User: The target is enoyl-CoA hydratase.

Target sequence: MTVAAHGPVTVIGLNRPDVRNAVDRPTAQALADAFRAFDADSEASVAVLHGEHGTFCAGADLKAIASDEGNRVAADGDGPMGPTRLRLGKPVIAALTGHAVAGGLELALWADLRVAEESAVMGVFCRRWGVPLIDGGTVRLPRLIGTSRAMDLVLTGRPVSAAEALDIGLVNRVVPDGTALTAAIELATEISRFPQECMRRDRLSLLEQEGLGEEAAIRNEYDHGLVSLQAGAVAGAARFADGAGRHGSFGSAQTTEQTTEQTTEETGR

Starting nanobody binder: QVQLQESGGGLVQAGGSLRLSCAASGSSIIDFDITWYRQAPGKQREWVATMYDGGWLFYASSVEGRFTLSRDNAKNTVYLQMNSLKPEDTAVYYCNLDFGIDEYWGQGTQVTVSS

Predicted starting complex, target first:
Amino acid sequence: MTVAAHGPVTVIGLNRPDVRNAVDRPTAQALADAFRAFDADSEASVAVLHGEHGTFCAGADLKAIASDEGNRVAADGDGPMGPTRLRLGKPVIAALTGHAVAGGLELALWADLRVAEESAVMGVFCRRWGVPLIDGGTVRLPRLIGTSRAMDLVLTGRPVSAAEALDIGLVNRVVPDGTALTAAIELATEISRFPQECMRRDRLSLLEQEGLGEEAAIRNEYDHGLVSLQAGAVAGAARFADGAGRHGSFGSAQTTEQTTEQTTEETGR
Amino acid sequence: QVQLQESGGGLVQAGGSLRLSCAASGSSIIDFDITWYRQAPGKQREWVATMYDGGWLFYASSVEGRFTLSRDNAKNTVYLQMNSLKPEDTAVYYCNLDFGIDEYWGQGTQVTVSS
Repeated sequence: MTVAAHGPVTVIGLNRPDVRNAVDRPTAQALADAFRAFDADSEASVAVLHGEHGTFCAGADLKAIASDEGNRVAADGDGPMGPTRLRLGKPVIAALTGHAVAGGLELALWADLRVAEESAVMGVFCRRWGVPLIDGGTVRLPRLIGTSRAMDLVLTGRPVSAAEALDIGLVNRVVPDGTALTAAIELATEISRFPQECMRRDRLSLLEQEGLGEEAAIRNEYDHGLVSLQAGAVAGAARFADGAGRHGSFGSAQTTEQTTEQTTEETGR
Repeated sequence: QVQLQESGGGLVQAGGSLRLSCAASGSSIIDFDITWYRQAPGKQREWVATMYDGGWLFYASSVEGRFTLSRDNAKNTVYLQMNSLKPEDTAVYYCNLDFGIDEYWGQGTQVTVSS
């Protein structure tokens, strides 16, 4: 497993090519710890999760029940894949290359956004072996694609192409092969330039509403929004008093063009 | 141990056809997902086509309509029929079998398409 910083972006990579980036017990622990460290890091804004060597993740080894060498399977604490039970305060983008299947699909679903290569495949491939989804797959998949489409994938274990995944809302972007990591870093960099308090609170409101009735969800949204408005009003007033926003130059000053230009050249999108 | 041997590559004129074969030994191919990749000199490896368990067929947009992936379980062999070949199809073609976390690669066969 690798961890690298690209300015405000933390890049976390699976690096087990001999097993197609399958997540074993030590890898699951390292992933969970890496994302906790990312969430606590004041210099980090967005994380990118990817697989090195041409595949995202083939899943977990859950075949050994009660094995000391198998993934941790317990009702409490971290999920068998590691981070899939974590509720971070910051966004995660999954860069999908090759296979994102079984527990690997569940890692991808745990991320907030998915950027897939044309040749990427997703699926509940564990259907073939009777290994269950226990890293949030039956919870998160229908939230993205609706219950009917999720049931089809869960029951059949069929493959989903990157093109279909985009059409049904399973992934947010499809990019040329070899470019998913670069495209995810570009998107992460773009997000990192926005006022982070407001973005992070809108994200939390989106995630938290799934367990609330509408009235409670709207109240929770309002509570997050008040904090954001306070922070934004203070910052905006300070910039206006300094003259930065008086003539409409306010939104163009952040280093967006330099980062966007570099990122756009590498991904072609 | 599963071993793969590709064959059927060679030199062909643009517009021509070739049929690549990938013979497996050491295990039946019946449970594997089957993929062809290609790699031209100086370029990264490119996905061409995959047959998933259950007979689901996916093709890269660059080859769809021209290439057909098939298998013969009795001969333990995978085929890639390549029609309407273009100079851009020139590459070393690799057969790949995967099952869960297990993945096996052939050594590759050269396809050269002359204009």

Reply: All structures and binding effects here are computed predictions that would need confirming by experiment.

User: The first round mutates the binder's phenylalanine 58 to lysine and glycine 100 to phenylalanine, numbering sequentially along each chain. Phe58 rests on target Pro159, Val160 and Ser161, and Gly100 makes a backbone hydrogen bond to target Arg20. Does the variant bind more tightly or more loosely than the starting design, our reference?

Reply: Far more loosely, by prediction. No reliable binding pose emerges, so the new contacts are unknown and neither mutation can be singled out.

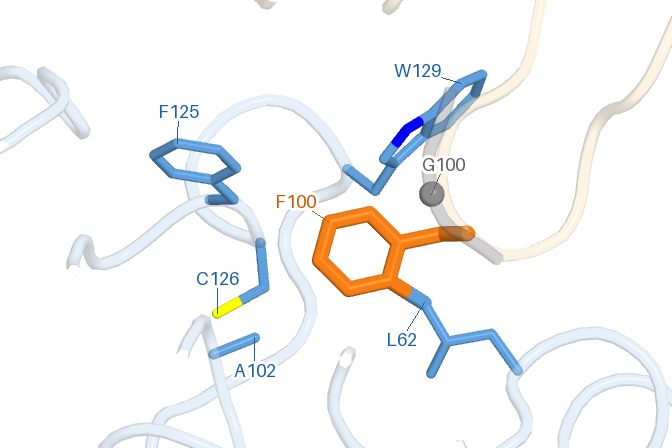
Glycine 100 to phenylalanine, with the old residue gray, the new one orange, and target residues including Leu62, Phe125 and Trp129 blue. Dashes in these pictures mark polar contacts in a single prediction; the text follows the consensus of the predictions, so the two can differ.

User: Binder Asp53 grazes target Arg128, and binder Asp98 forms a salt bridge with target Arg20. Is mutating both aspartates to glycine expected to increase affinity?

Reply: No, little change is expected, and the reference stays. Gly53 has no lasting contact and Gly98 only brushes Arg20, but binder Tyr52 gains a hydrogen bond to target His99, which may offset the lost salt bridge.

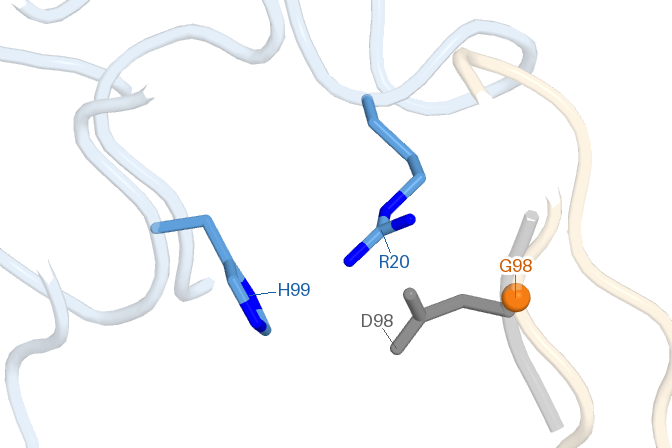
Aspartate 98 to glycine, with target Arg20 and His99.

User: Next come tyrosine 52 to aspartate, tryptophan 56 to lysine and phenylalanine 58 to leucine. Tyr52 lies against target Val121, Phe125 and Pro159, while Trp56 and Phe58 together cover target Arg158 through Ser161. Would this variant outcompete the reference?

Reply: No, it is predicted to lose heavily, with no dependable pose. Removing three aromatic side chains and introducing charges probably spoils the fit to a largely nonpolar patch.

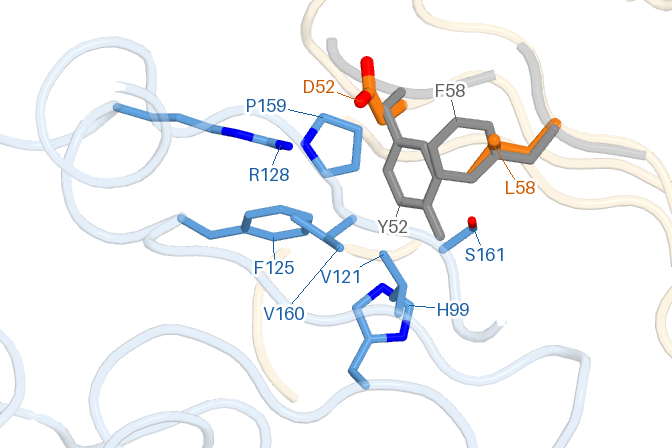
Tyrosine 52 to aspartate and phenylalanine 58 to leucine, laid onto the reference pose beside target Val121, Phe125 and Pro159.

User: Would binding be better or worse after tyrosine 52 to tryptophan and phenylalanine 99 to tyrosine? Tyr52 occupies that patch, and Phe99 leans on target Trp129.

Reply: Much worse, the predictions say, and the binder cannot be placed with confidence. Both positions stay aromatic, so the larger ring system or the added hydroxyl may be hard to accommodate.

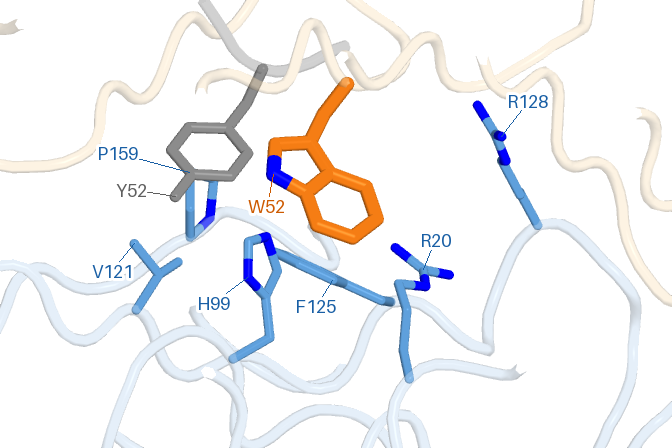
Tyrosine 52 to tryptophan, among target His99, Val121, Phe125 and Pro159.

User: Tyrosine 52 to tryptophan now comes with aspartate 33 to glycine. Asp33 forms a salt bridge with target Arg128. Is binding tighter or looser?

Reply: It is computed to be far looser, again without a trustworthy pose. Both Trp52 variants fare badly, which suggests a poor fit for tryptophan, though losing the salt bridge could also be responsible here.

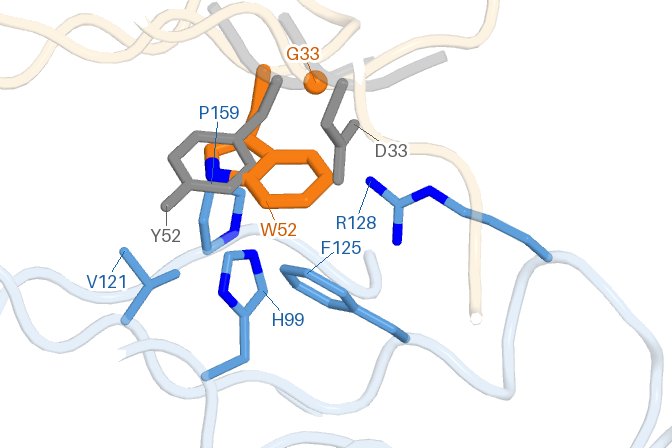
Tyrosine 52 to tryptophan and aspartate 33 to glycine, near target Phe125, Arg128 and Pro159.

User: Are aspartate 53 to threonine and glycine 100 to serine expected to increase affinity? Asp53 skims target Arg128, and Gly100 has its backbone bond to target Arg20.

Reply: Yes, an increase is expected, and this becomes the reference. Thr53 still only skims Arg128 and Ser100 keeps the backbone bond, so the contacts do not explain the gain.

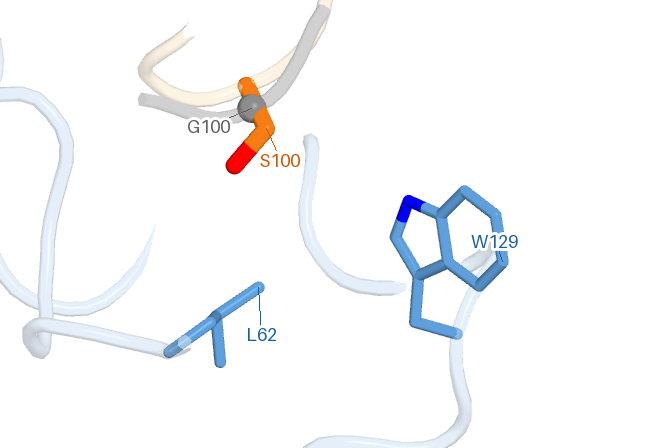
Glycine 100 to serine, with target Leu62 and Trp129.

User: Would a variant with aspartate 31 to threonine and phenylalanine 58 to arginine outcompete the new reference? Asp31 has no stable contact, while Phe58 covers target Pro159, Val160 and Ser161.

Reply: No, it is predicted to lose. Thr31 makes no stable contact either. Arg58 hydrogen-bonds to the backbone of target Ser119 and touches Ser161, but leaves Pro159 and Val160. The polar bond probably fails to repay the lost nonpolar packing.

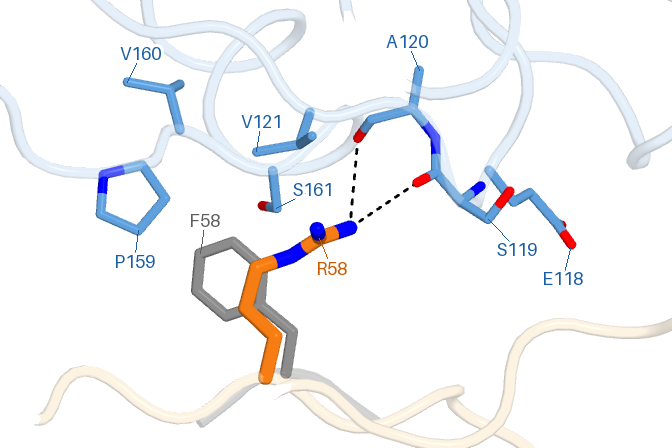
Phenylalanine 58 to arginine, beside target Ser119, Pro159, Val160 and Ser161.

User: This round has phenylalanine 58 to leucine and isoleucine 101 to methionine. Phe58 sits as before, and Ile101 touches target Val19 and Lys63. Would binding be better or worse?

Reply: Neither; it is predicted to be similar, so the reference stands. Leu58 meets target Val121, Pro159 and Ser161, Met101 adds target Ala22, Asp61 and Leu62, and binder Trp56 picks up target Thr156. However, binder Ser100 loses its bond to target Arg20, so gains and losses may cancel.

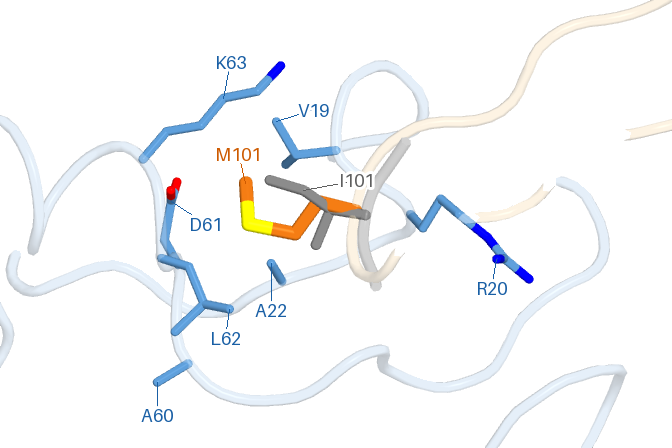
Isoleucine 101 to methionine, among target Val19, Ala22, Asp61, Leu62 and Lys63.

User: Do threonine 53 to glycine and aspartate 98 to alanine make binding tighter or looser? Thr53 lightly touches target Arg128, and Asp98 pairs with the charge of target Arg20.

Reply: Tighter, by prediction, and both carry forward into the reference. Gly53 loses its contact and Ala98 hardly reaches Arg20. Meanwhile, binder Tyr52 packs against and hydrogen-bonds to target His99, and binder Phe58 gains target Val121. That hydrogen bond also appears when positions 53 and 98 are both glycine, so small residues here may let Tyr52 settle against His99.

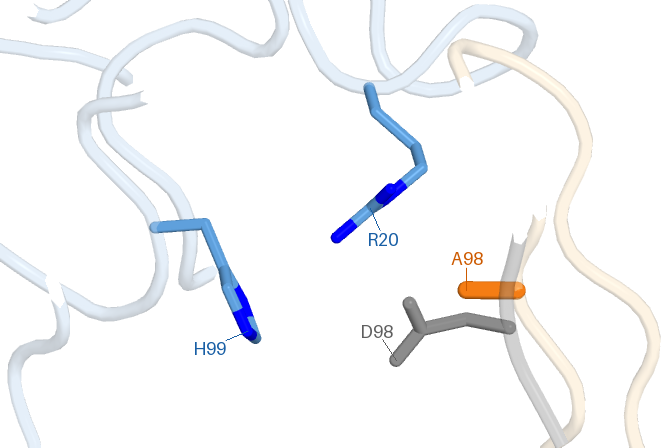
Aspartate 98 to alanine, with target Arg20 and His99.

User: Are tryptophan 56 to alanine, serine 100 to glycine and glutamate 103 to phenylalanine expected to raise affinity? Trp56 lies on target Arg158 and Pro159, Ser100 bonds to target Arg20 and touches target Trp129, and Glu103 rests against Arg20.

Reply: No, a large decrease is expected. Phe103 contacts target Val19 and Arg20, but the binder shifts. Ala56 and Gly100 make only glancing contacts, the backbone bond disappears, and binder Tyr52 leaves target Val121. Losing the broad tryptophan surface is a plausible cause, though it is not tested alone.

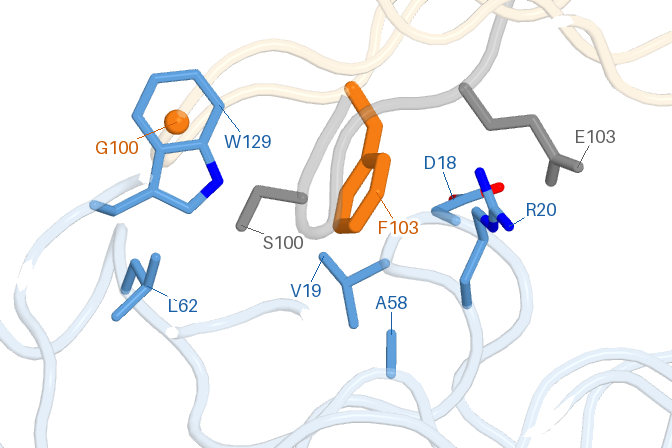
Glutamate 103 to phenylalanine and serine 100 to glycine, near target Val19, Arg20, Leu62 and Trp129.

User: Would tyrosine 52 to leucine with serine 100 to leucine outcompete the reference? Tyr52 engages target His99, Val121, Phe125 and Pro159, and Ser100 engages target Arg20 and Trp129.

Reply: No, it is predicted to fall far behind, with no convincing pose. Leucine lacks tyrosine's flat ring and hydrogen-bonding hydroxyl, and it may also crowd position 100.

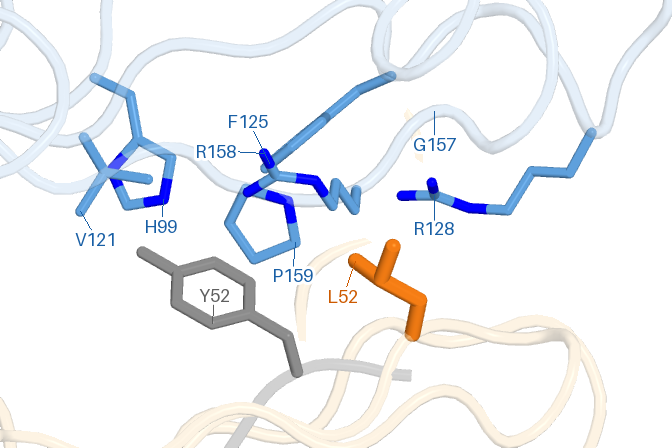
Tyrosine 52 to leucine, among target His99, Val121, Phe125 and Pro159.

User: Is binding better or worse after phenylalanine 58 to methionine and serine 100 to phenylalanine? Phe58 now contacts target Val121, Pro159 and Ser161, and Ser100 sits as before.

Reply: Worse, as modelled. Met58 runs along target Pro159, Val160 and Ser161, while Phe100 keeps serine's contacts and adds target Leu62. Yet packing is lost between binder Tyr52 and target His99, and between binder Ile101 and target Asp61. The new side chains may be nudging other residues out of place.

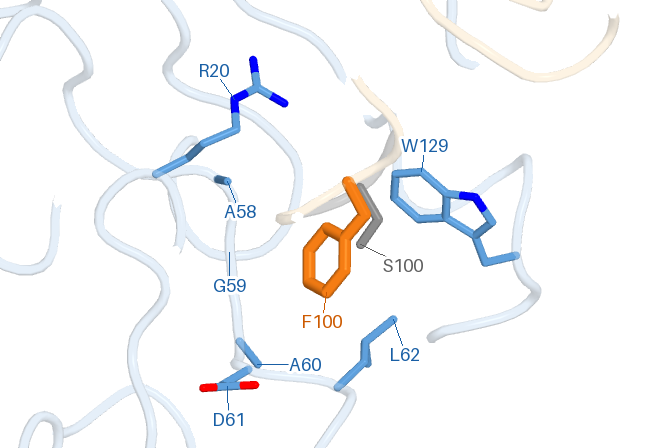
Serine 100 to phenylalanine, beside target Arg20, Asp61, Leu62 and Trp129.

User: From those same reference contacts, do phenylalanine 58 to glutamate and serine 100 to isoleucine tighten or loosen binding?

Reply: They are predicted to loosen it greatly, leaving no credible pose. A negative charge on a mostly nonpolar surface, a branched side chain at position 100, or both could be the cause.

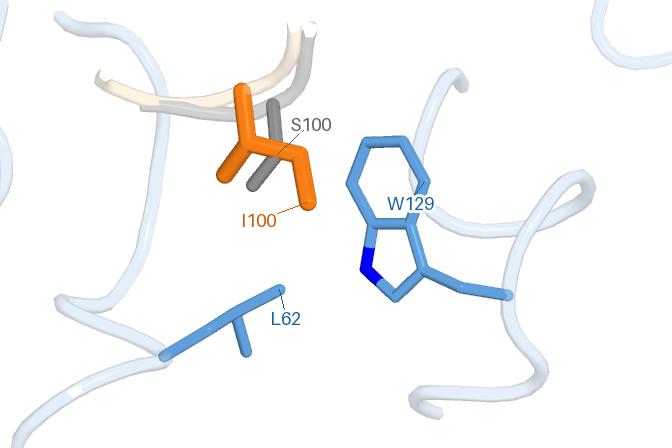
Serine 100 to isoleucine, with target Leu62 and Trp129.

User: Is higher affinity expected from glycine 55 to aspartate, serine 100 to glycine and aspartate 102 to leucine? Gly55 has no persistent contact, Ser100 meets target Arg20 and Trp129, and Asp102 forms a salt bridge with target Lys63.

Reply: No, a decrease is expected. Asp55 finds no partner, Gly100 keeps the Arg20 bond but loses Trp129, and Leu102 merely grazes Arg20. The variant seems to give up packing and a salt bridge for little in return.

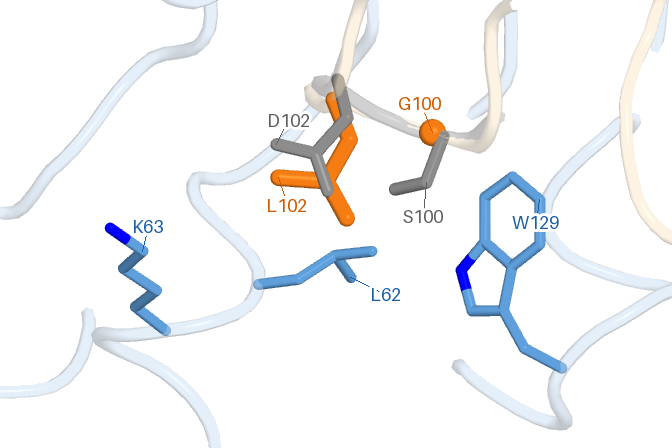
Serine 100 to glycine and aspartate 102 to leucine, near target Leu62, Lys63 and Trp129.

User: Would a variant with glycine 53 to threonine, isoleucine 101 to methionine and aspartate 102 to tryptophan outcompete the reference? Gly53 has no regular partner, Ile101 touches target Val19, Ala22, Asp61 and Lys63, and Asp102 pairs with Lys63.

Reply: Yes, it is predicted to, and it becomes the reference. Thr53 brushes target Arg128, Met101 keeps isoleucine's contacts and adds target Leu62, and Trp102 also rests on Leu62. Covering this leucine may outweigh the lost salt bridge, although no single mutation can take the credit.

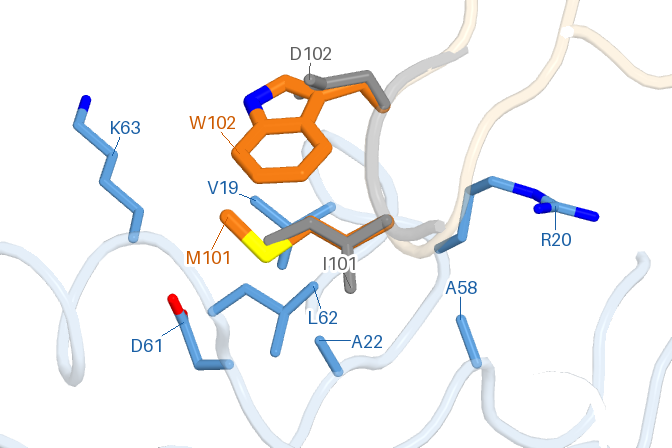
Isoleucine 101 to methionine and aspartate 102 to tryptophan, among target Val19, Ala22, Asp61, Leu62 and Lys63.

User: Would binding be better or worse after alanine 98 to arginine and phenylalanine 99 to tryptophan? Ala98 just reaches target Arg20, and Phe99 leans on target Trp129.

Reply: Worse, according to the predictions. Trp99 keeps Trp129 and adds target Leu62, while Arg98 presses against target Arg20 and His99. This brings positive charges close together, and their repulsion probably outweighs the added packing.

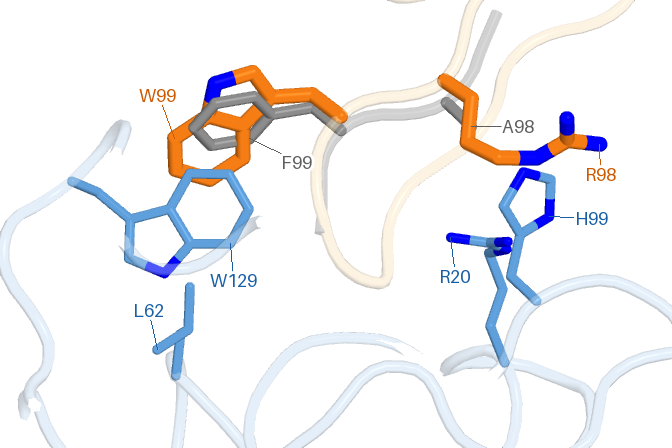
Alanine 98 to arginine and phenylalanine 99 to tryptophan, with target Arg20, Leu62, His99 and Trp129.

User: Which design is best overall?

Reply: The best carries aspartate 53 to threonine, aspartate 98 to alanine, glycine 100 to serine, isoleucine 101 to methionine and aspartate 102 to tryptophan. It is predicted to bind far better than the starting design, with a confidently modelled interface.

Its sequence: QVQLQESGGGLVQAGGSLRLSCAASGSSIIDFDITWYRQAPGKQREWVATMYTGGWLFYASSVEGRFTLSRDNAKNTVYLQMNSLKPEDTAVYYCNLAFSMWEYWGQGTQVTVSS

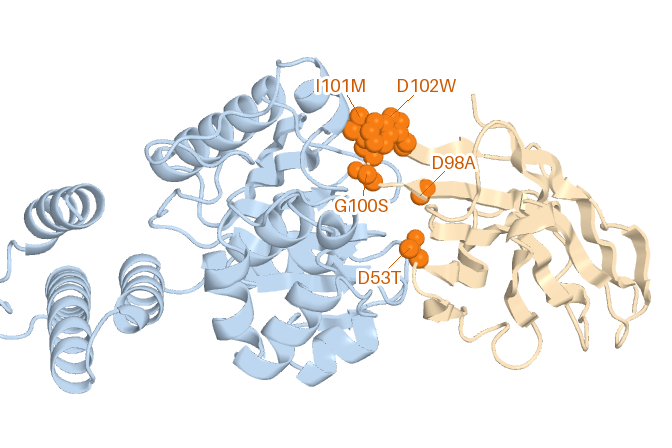
The whole final complex, with the target pale blue, the binder pale orange and side chains that differ from the start as orange spheres.

User: What does this target want from a binder?

Reply: The predictions favor an aromatic face on the binder's CDR2 loop, with Tyr52, Trp56 and Phe58 gathered around target Pro159 and Tyr52 hydrogen-bonded to target His99. Leucine at 58 appears tolerable in one combination. The best design also keeps binder Asp33 paired with target Arg128.

In the CDR3 loop, they favor a small, neutral Ala98, Phe99 and Ser100 against target Trp129, and a backbone bond from Ser100 to target Arg20. Larger hydrophobic side chains, Met101 and Trp102, suit the surface around target Leu62, and the salt bridges from binder positions 98 and 102 appear dispensable.

They disfavor replacing Tyr52 or Trp56, a charge at 58, bulk at 100, and a positive charge at 98 beside target Arg20. Because every round combines mutations, these preferences for individual positions remain inferences.